# Nanobody edits at a helical face of an HPt domain

The site on this HPt domain-containing protein from Bacillota posed a mixed chemical problem. Its helices displayed nonpolar side chains among charged and polar groups, so a binder had to cover a greasy surface while leaving nearby polar atoms with either a partner or access to water. Structures and outcomes alike were computed: a prediction, not an assay, decided each call.

Target sequence: MQTFKEIFEAYGADYETTMERFMGSEETYREFLDMLFDDDNLANLGEAIESGNLDMAFEAAHTLKGVAGNMGLKRLYEAVCDMVDPLRRREQRNDYDVLYESVKTEFHEVDKLRQSLKKGERI

Starting nanobody (VHH): QVQLVESGGGLVQAGGSLRLSCAASRRLSSLEAMAWFRQAPGKEREFVAKIIIFASYTTYGDSVKGRFTISRDKGKNTVYLQMDSLKPEDTAVYYCAASEEISLGTGEELMTYWGQGTQVTVSS

Structure prediction before any mutation:
């Protein structure tokens, strides 16, 4: 079985920086990761994009960006940033659905990480 | 910039209760953590309570655990500190603080924004 650190770093995240924010508590980190998947922000972002509601889309994307960044989820963070910048300005674009699919892809990769951290398995 | 405004301070008898409020100038969804600190005359500022907004995860200083509760209103820019079973040693200026970063640490250096403080005085 791999350690939490080995699994987390295999995903591509910085263990030292991230765990400093959590006072070294891997258990608390896992709790927060579970909350990310209990939360409706991803679904809310999708609904907002589908309906053309850029205010709601910005709010959901901005929340995901903050959490992803603080939890060291680099790939998800970067995918969300690609949406947040134009959404902050409420830009009309043809490609928000494509950007959202990238966010969904990275969110599912985070779910694989989450499951691996519970089992102590490589992602 | 975020402005924080505390309210609810005052004079209360030992054993009593007070509820402090902290209103933020931005939606709480743009902040990751909010906290209460306190400073009694002649002492260093002391951590009281913190809430991580995203997870509604709360932590408390040892001296207030079980007596104080930090909470927030969903959809509002307000965080509360419910203070029960107050003691004379709880007398202090109470400060609201906030950060855009998640941190479970209790150091005041982890906070970016600070309110002006509200006086709480607990008489015998």
């Amino acid at each position: 079985m791999q350690t939490f650190k080995e699994i987390f770093e295999a995903y591509g995240a910085d263990y030292e920086t991230t765990m400093e924010r959590f006072m070294g508590s891997e258990e608390t980190y896992r709790e927060f990761l579970d909350m990310l998947f209990d939360d409706d922000n991803l679904a809310n972002l999708g609904e907002a994009i589908e309906s053309g509601n850029l205010d709601m889309a910005f709010e959901a994307a901005h929340t995901l960006k903050g959490v992803a960044g603080n939890m060291g989820l680099k790939r998800l963070y970067e995918a969300v940033c690609d949406m947040v910048d134009p959404l902050r300005r409420r830009e009309q674009r043809n490609d928000y659905d494509v950007l959202y699919e990238s966010v969904k892809t990275e969110f599912h990769e985070v779910d694989k990480l989450r499951q691996s951290l519970k089992k102590g398995e490589r992602i | 910039q975020v402005q924080l405004v505390e309210s609810g301070g005052g004079l209360v008898q030992a054993g009593g209760s007070l509820r402090l409020s902290c209103a933020a100038s931005r939606r709480l969804s743009s902040l990751e953590a909010m906290a209460w600190f306190r400073q009694a005359p002649g002492k260093e500022r002391e951590f009281v309570a913190k809430i991580i907004i995203f997870a509604s995860y709360t932590t408390y200083g040892d001296s207030v655990k079980g007596r104080f509760t930090i909470s927030r209103d969903k959809g509002k820019n307000t965080v509360y500190l419910q203070m029960d079973s107050l003691k004379p040693e709880d007398t202090a200026v109470y400060y609201c603080a906030a950060s855009e970063e998640i941190s479970l640490g209790t150091g005041e250096e982890l906070m970016t924004y600070w309110g002006q403080g509200t006086q709480v005085t607990v008489s015998s």

Residues were numbered sequentially along each chain, not by an antibody scheme. In the starting model, the binder's CDR1 loop met target E59 and G66. CDR2 laid I52, F54, A55 and Y57 over target T28, F32, M35, L36 and V67. In CDR3, I102 and L104 both touched target F22, and their backbones hydrogen-bonded to target N70 and R21, respectively.

Step 1. For S30Y/F54R, predicted binding was greatly weakened relative to the starting design. Binder S30 had only grazed target H62, whereas F54 had rested on target M35, L36 and V67. The variant could not be placed reliably. A charged arginine on that nonpolar patch was a plausible cause, although the two edits were not separated.

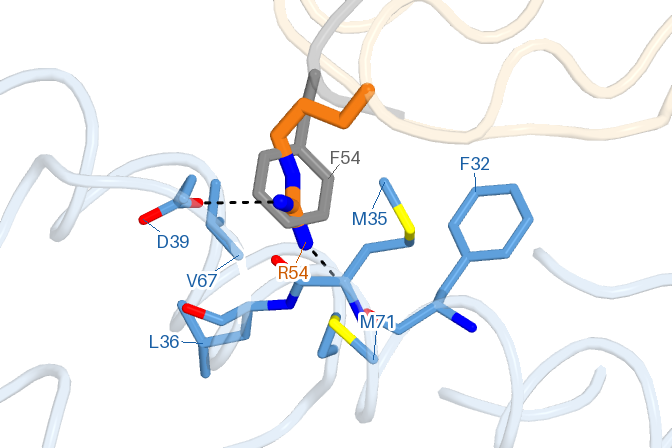
F54R is shown near target M35, L36 and V67, with the old side chain in gray, the new one in orange and target residues in blue. Throughout, dashed lines are the polar contacts of just the one model drawn; the discussion ignores those that don't recur across predictions.

Step 2. The binder with S103K/L104Y was predicted to be a weaker hit than the starting design. K103 formed a salt bridge with target E20 and touched M23. Y104 kept the backbone bond to target R21 but left T28 for R21, F32 and N70. The binder shifted, gaining a hydrogen bond from Y57 to target D39 and losing that from S29 to target E59. The new contacts apparently did not repay the rearrangement.

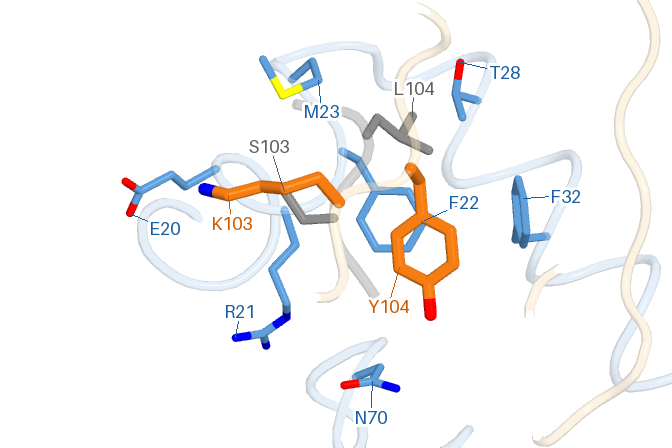
S103K/L104Y is shown with target E20, R21, F22, M23 and F32.

Step 3. Against the starting design, the Y57R/I102V variant was predicted to bind far more weakly. Binder Y57 had covered target T28 and F32, and I102 had touched target F22, F32 and N70. No dependable binding arrangement emerged. Both edits reduced the nonpolar surface offered to target F32, so either could have been responsible.

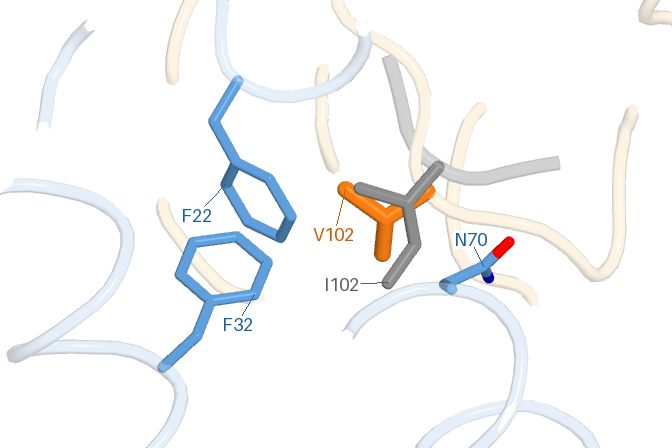
I102V is shown beside target F22, F32 and N70.

Step 4. For S103N/G105N, predicted binding improved relative to the starting design, and both edits were carried forward. The old residues had only brushed the target. N103 now lay against target R21, while N105 touched target M23 and hydrogen-bonded to the E20 backbone. Binder I102 exchanged target F22 for V67. The amides probably supplied the reach and polarity suited to this edge of the site.

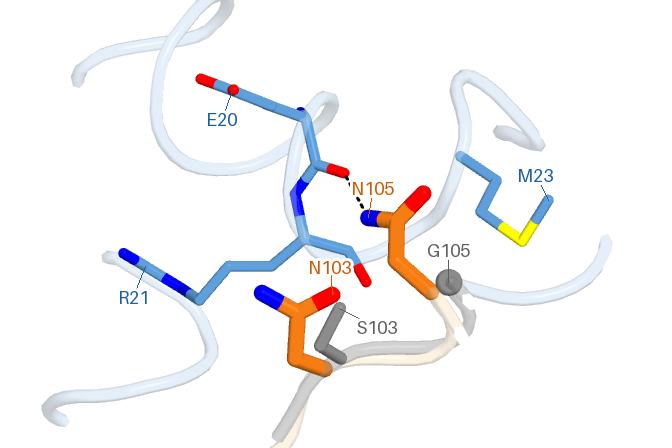
S103N/G105N is shown with target E20, R21 and M23.

Step 5. The binder with R27K/N103G was predicted to be a much weaker hit than the best design so far. R27 had formed a salt bridge with target E59, and N103 had leaned on target R21; the variant's placement was uncertain. Lysine retained the positive charge, so the glycine, which removed a side chain and may have loosened CDR3, was a reasonable but unproven suspect.

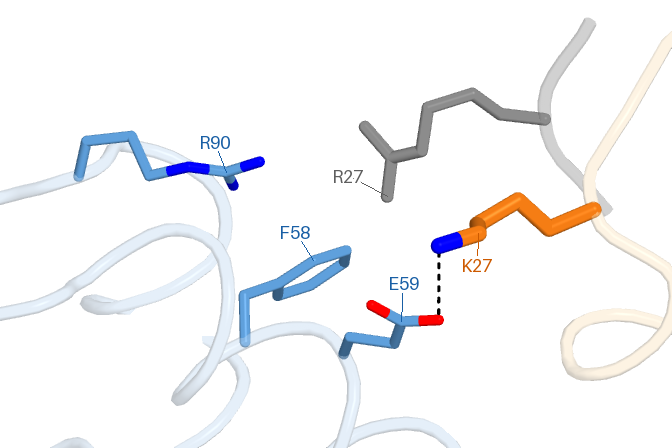
R27K is shown near target F58, E59 and R90.

Step 6. Compared with the best design so far, the F54L/N103G variant was expected to bind far more weakly. Binder F54 had spanned target F32, M35, L36 and V67, and no reliable complex was obtained after the edits. Leucine may have covered that patch less well than a flat ring. However, N103G again removed the side chain facing target R21 and could have explained both this result and the previous one.

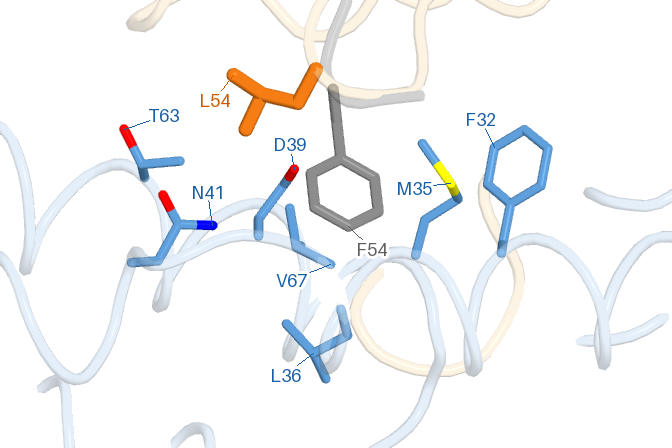
F54L is overlaid on the earlier design's pose, with target F32, M35, L36 and V67.

Step 7. For L104F, predicted binding was greatly weakened relative to the best design so far. The backbone bond to target R21 and the contact with F22 survived, but the ring lay against target R21 and F32 instead of M23 and T28. Binder N105 also lost target M23. Since both side chains were nonpolar, this single edit suggested that shape mattered here, with branched leucine fitting better than a larger ring.

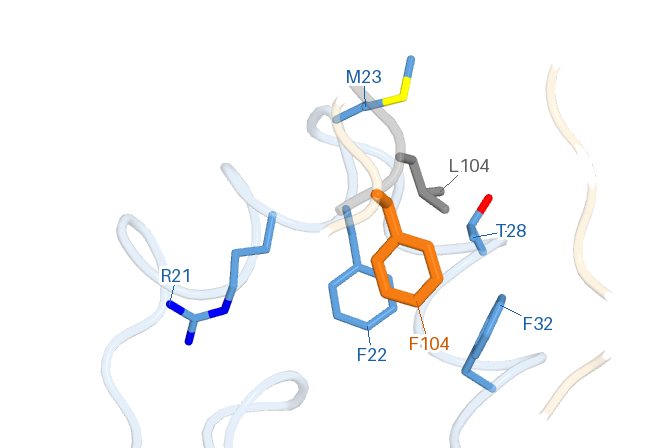
L104F is shown among target R21, F22, M23, T28 and F32.

Step 8. The binder with S30D/A55N was predicted to be a stronger hit than the best design so far, and both edits were kept. D30, like the serine, only skimmed target H62. N55 retained alanine's contact with target F32 and extended to M35. Binder L104 gained target F32, while F54 lost target M35 and L36 and N105 lost target M23. The longer reach at position 55 may have helped, but neither edit was tested alone.

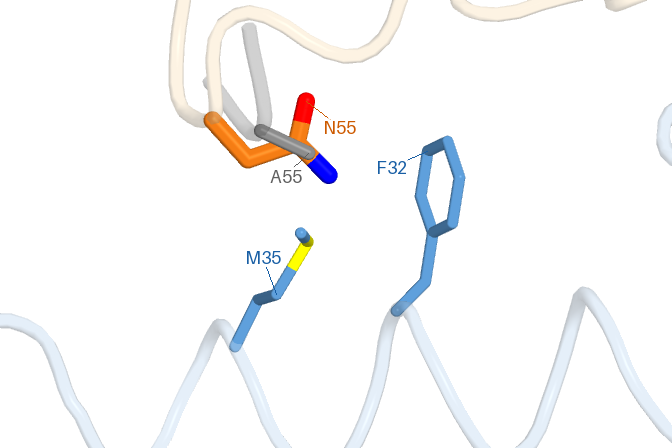
A55N is shown beside target F32 and M35.

Step 9. Against the best design so far, the I52L/N55I variant was predicted to bind much more weakly. The binder changed position: residue 52 moved from target F32 to R21, and I55 settled among target F22, F32, V67 and N70, with a backbone hydrogen bond to N70. Binder E32, F54 and N103 lost target G66, F32 and R21, respectively. The new nonpolar side chains may have favored an alignment that served the other positions poorly.

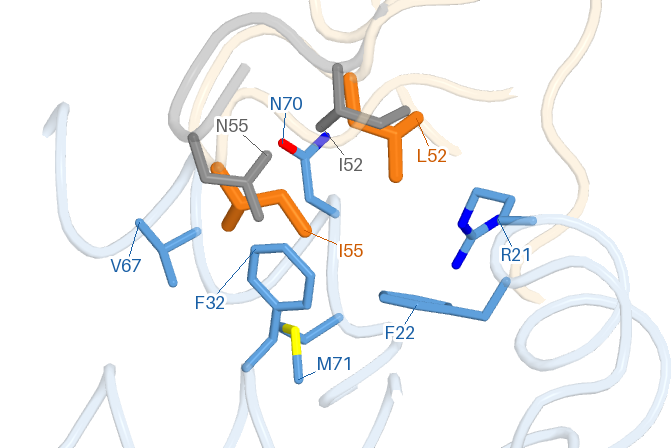
I52L/N55I is shown with the old binder overlaid on the new pose, near target R21, F22, F32, V67 and N70.

Step 10. For E32Y/N103Y, computed binding was greatly weakened relative to the best design so far. The tyrosines kept their predecessors' partners, target G66 and R21, but binder N105 lost its hydrogen bond to the target E20 backbone. Added bulk may have disturbed CDR3, although the contacts did not fully explain so large a decline.

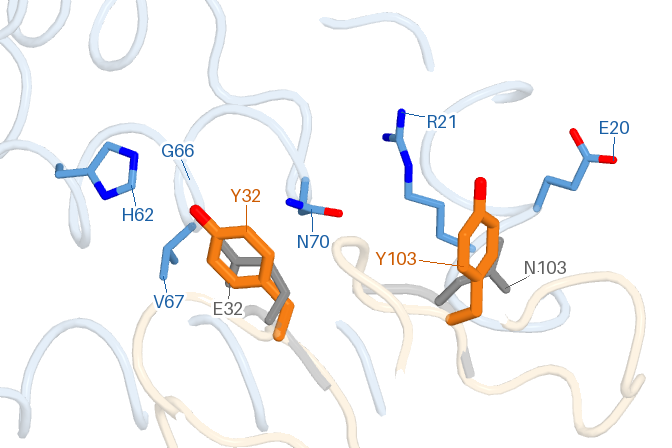
E32Y/N103Y is shown with target E20, R21, G66 and N70.

Step 11. The binder with F54N/Y57F was predicted to be a far weaker hit than the best design so far. F54 had contacted target F32 and V67, and Y57 target T28 and F32. The variant had no well-defined placement. Y57F removed only a hydroxyl, whereas F54N put a small polar amide in place of a nonpolar ring, making it the likelier cause.

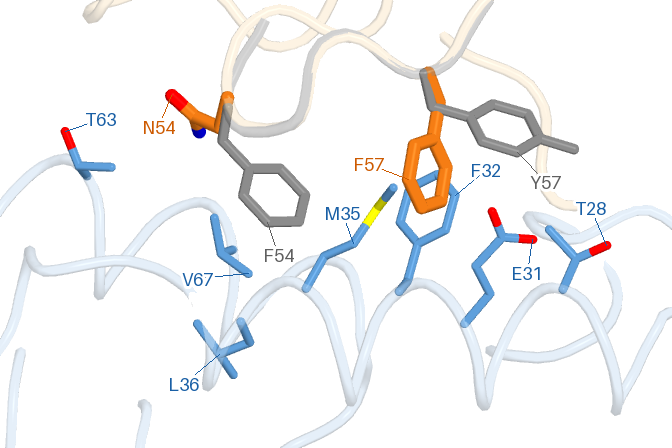
F54N/Y57F is overlaid on the earlier design's pose, with target T28, F32, L36 and V67.

Step 12. Compared with the best design so far, the N103S variant was predicted to bind more weakly. Serine still touched target R21, but neighboring binder L104 lost target F32. This reversal isolated one edit from step 4 and indicated that N103 contributed in its own right, perhaps by helping to position the loop.

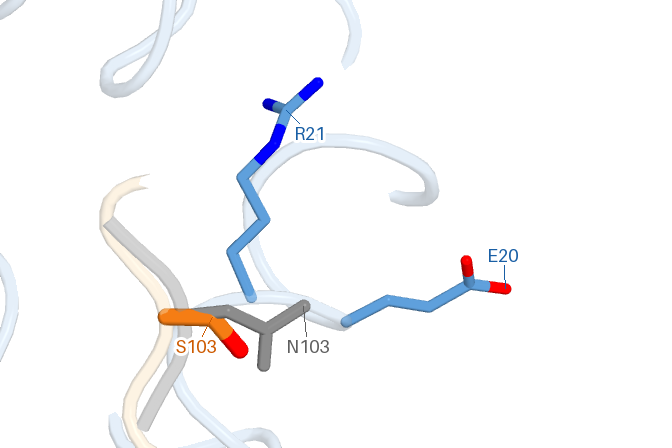
N103S is shown beside target E20 and R21.

Step 13. For E32D/L104F, predicted binding was sharply weakened relative to the best design so far. Binder E32 had touched target G66, and L104 had nestled against target F22, M23 and F32. No trustworthy arrangement was found for the variant. L104F had already been costly alone, so the effect of shortening the acid at position 32 could not be judged.

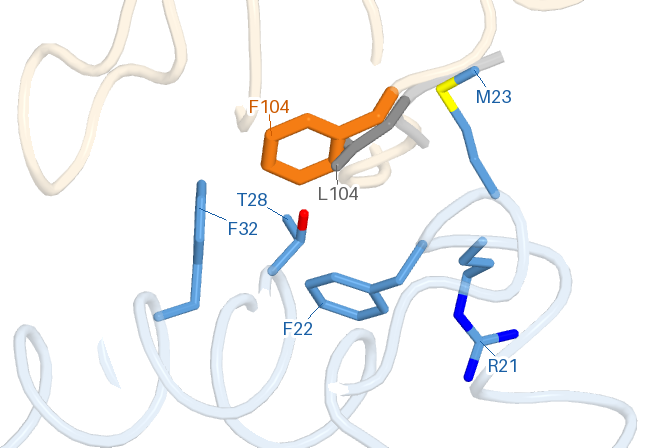
L104F is shown with target R21, F22, M23 and F32.

Step 14. The binder with R27Y/Y57F was predicted to be a hit comparable to the best design so far, and it was not carried forward. Y27 gave up the salt bridge to target E59 and found no lasting partner, while F57 still covered target T28 and F32. Unless the edits offset each other, neither that salt bridge nor the hydroxyl was essential. This also strengthened the case against F54N in step 11.

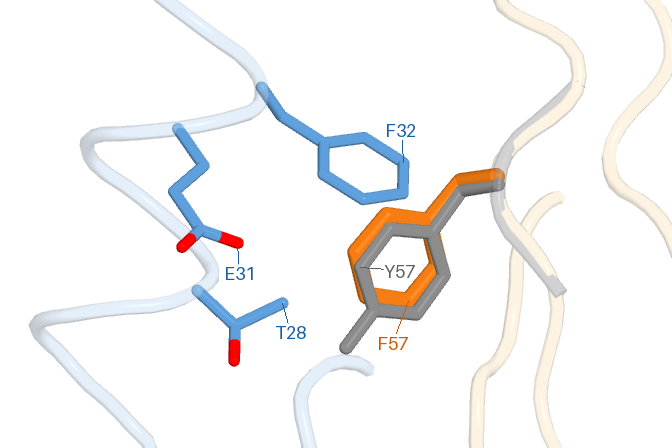
Y57F is shown near target T28, E31 and F32.

Step 15. Against the best design so far, the E32M variant was predicted to bind more tightly, and the edit was kept. Methionine lay on target G66, as glutamate had. Binder S29 gained contact with target E59 and a hydrogen bond to H62, and F54 regained target L36. Glycine left the helix surface exposed and offered no countercharge, so a flexible, uncharged side chain was probably easier to bury there than a carboxylate.

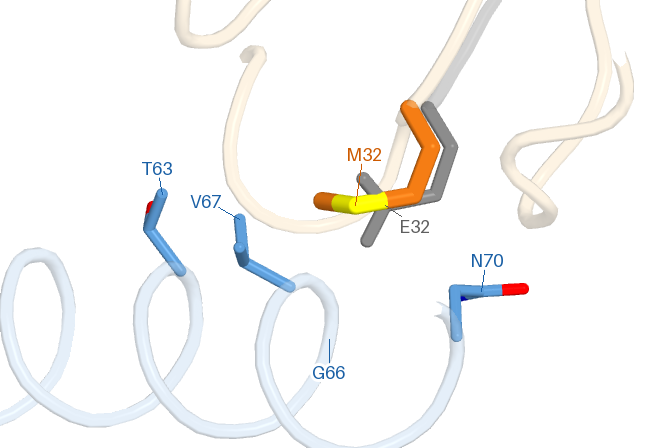
E32M is shown with target T63, G66, V67 and N70.

Step 16. For Y57R/E101G, predicted binding was greatly weakened relative to the best design so far. Binder Y57 had lain across target T28, E31 and F32, whereas E101 had scarcely reached target N70. As in step 3, a variant carrying R57 could not be placed with confidence. Loss of the ring was a plausible common cause, though the edit was never made alone.

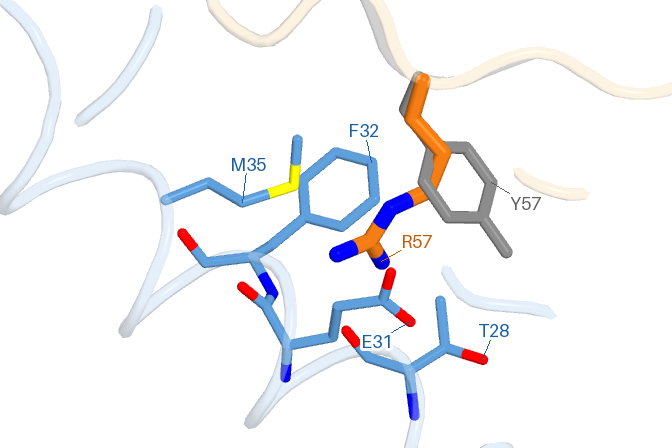
Y57R is overlaid on the earlier design's pose, with target T28, E31, F32 and M35.

Step 17. The binder with L104Y was predicted to be a much weaker hit than the best design so far. Leucine had fitted against target F22, M23 and F32 while its backbone bonded to R21; with tyrosine, no convincing complex emerged. Together with steps 2, 7 and 13, this suggested that the space accommodated aromatic rings poorly, with or without a hydroxyl.

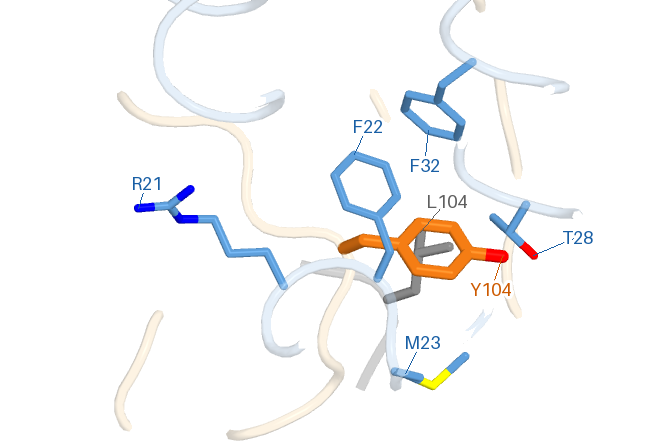
L104Y is shown among target R21, F22, M23, T28 and F32.

Step 18. Compared with the best design so far, the E101G/N103S variant was expected to bind more weakly. Binder position 101 remained at the fringe of target N70, and S103 made only glancing contact with target R21. The decline resembled that in step 12, so losing the asparagine may have been enough to cause it.

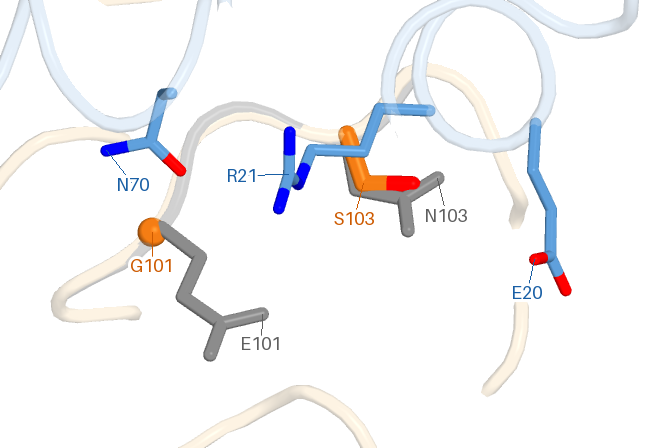
E101G/N103S is shown with target E20, R21 and N70.

The best design overall came from step 15 and carried S30D/E32M/A55N/S103N/G105N. It was predicted to bind far better than the starting design, and its interface was modelled with confidence.

Final sequence: QVQLVESGGGLVQAGGSLRLSCAASRRLSDLMAMAWFRQAPGKEREFVAKIIIFNSYTTYGDSVKGRFTISRDKGKNTVYLQMDSLKPEDTAVYYCAASEEINLNTGEELMTYWGQGTQVTVSS

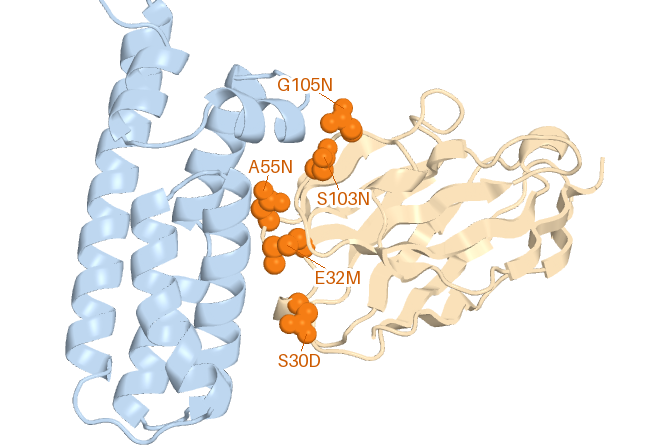
The final complex is shown with the target in pale blue, the binder in pale orange and the side chains that differ from the start as orange spheres.

Overall, the predictions favored a nonpolar cluster around target F32, supplied by binder I52, F54, Y57 and L104. The clearest preference was for leucine at 104, against target F22 and M23. Paired edits also pointed to phenylalanine at 54 and an aromatic ring, tyrosine or phenylalanine, at 57. Over target G66, methionine was preferred to glutamate at binder position 32. Backbone hydrogen bonds from I102 to target N70 and from L104 to target R21 appeared in both the starting and final models.

Around that cluster, the predictions favored compact polar side chains, most clearly N103 against target R21. Binder N105 at the target E20 backbone, N55 at target M35 and D30 at target H62 belonged to favorable pairs, but their separate contributions were unresolved. The predictions argued against aromatic rings at 104 and serine at 103. Less directly, they disfavored glycine at 103, removal of the rings at 54 or 57, and edits that gained new contacts by shifting the binder across the site.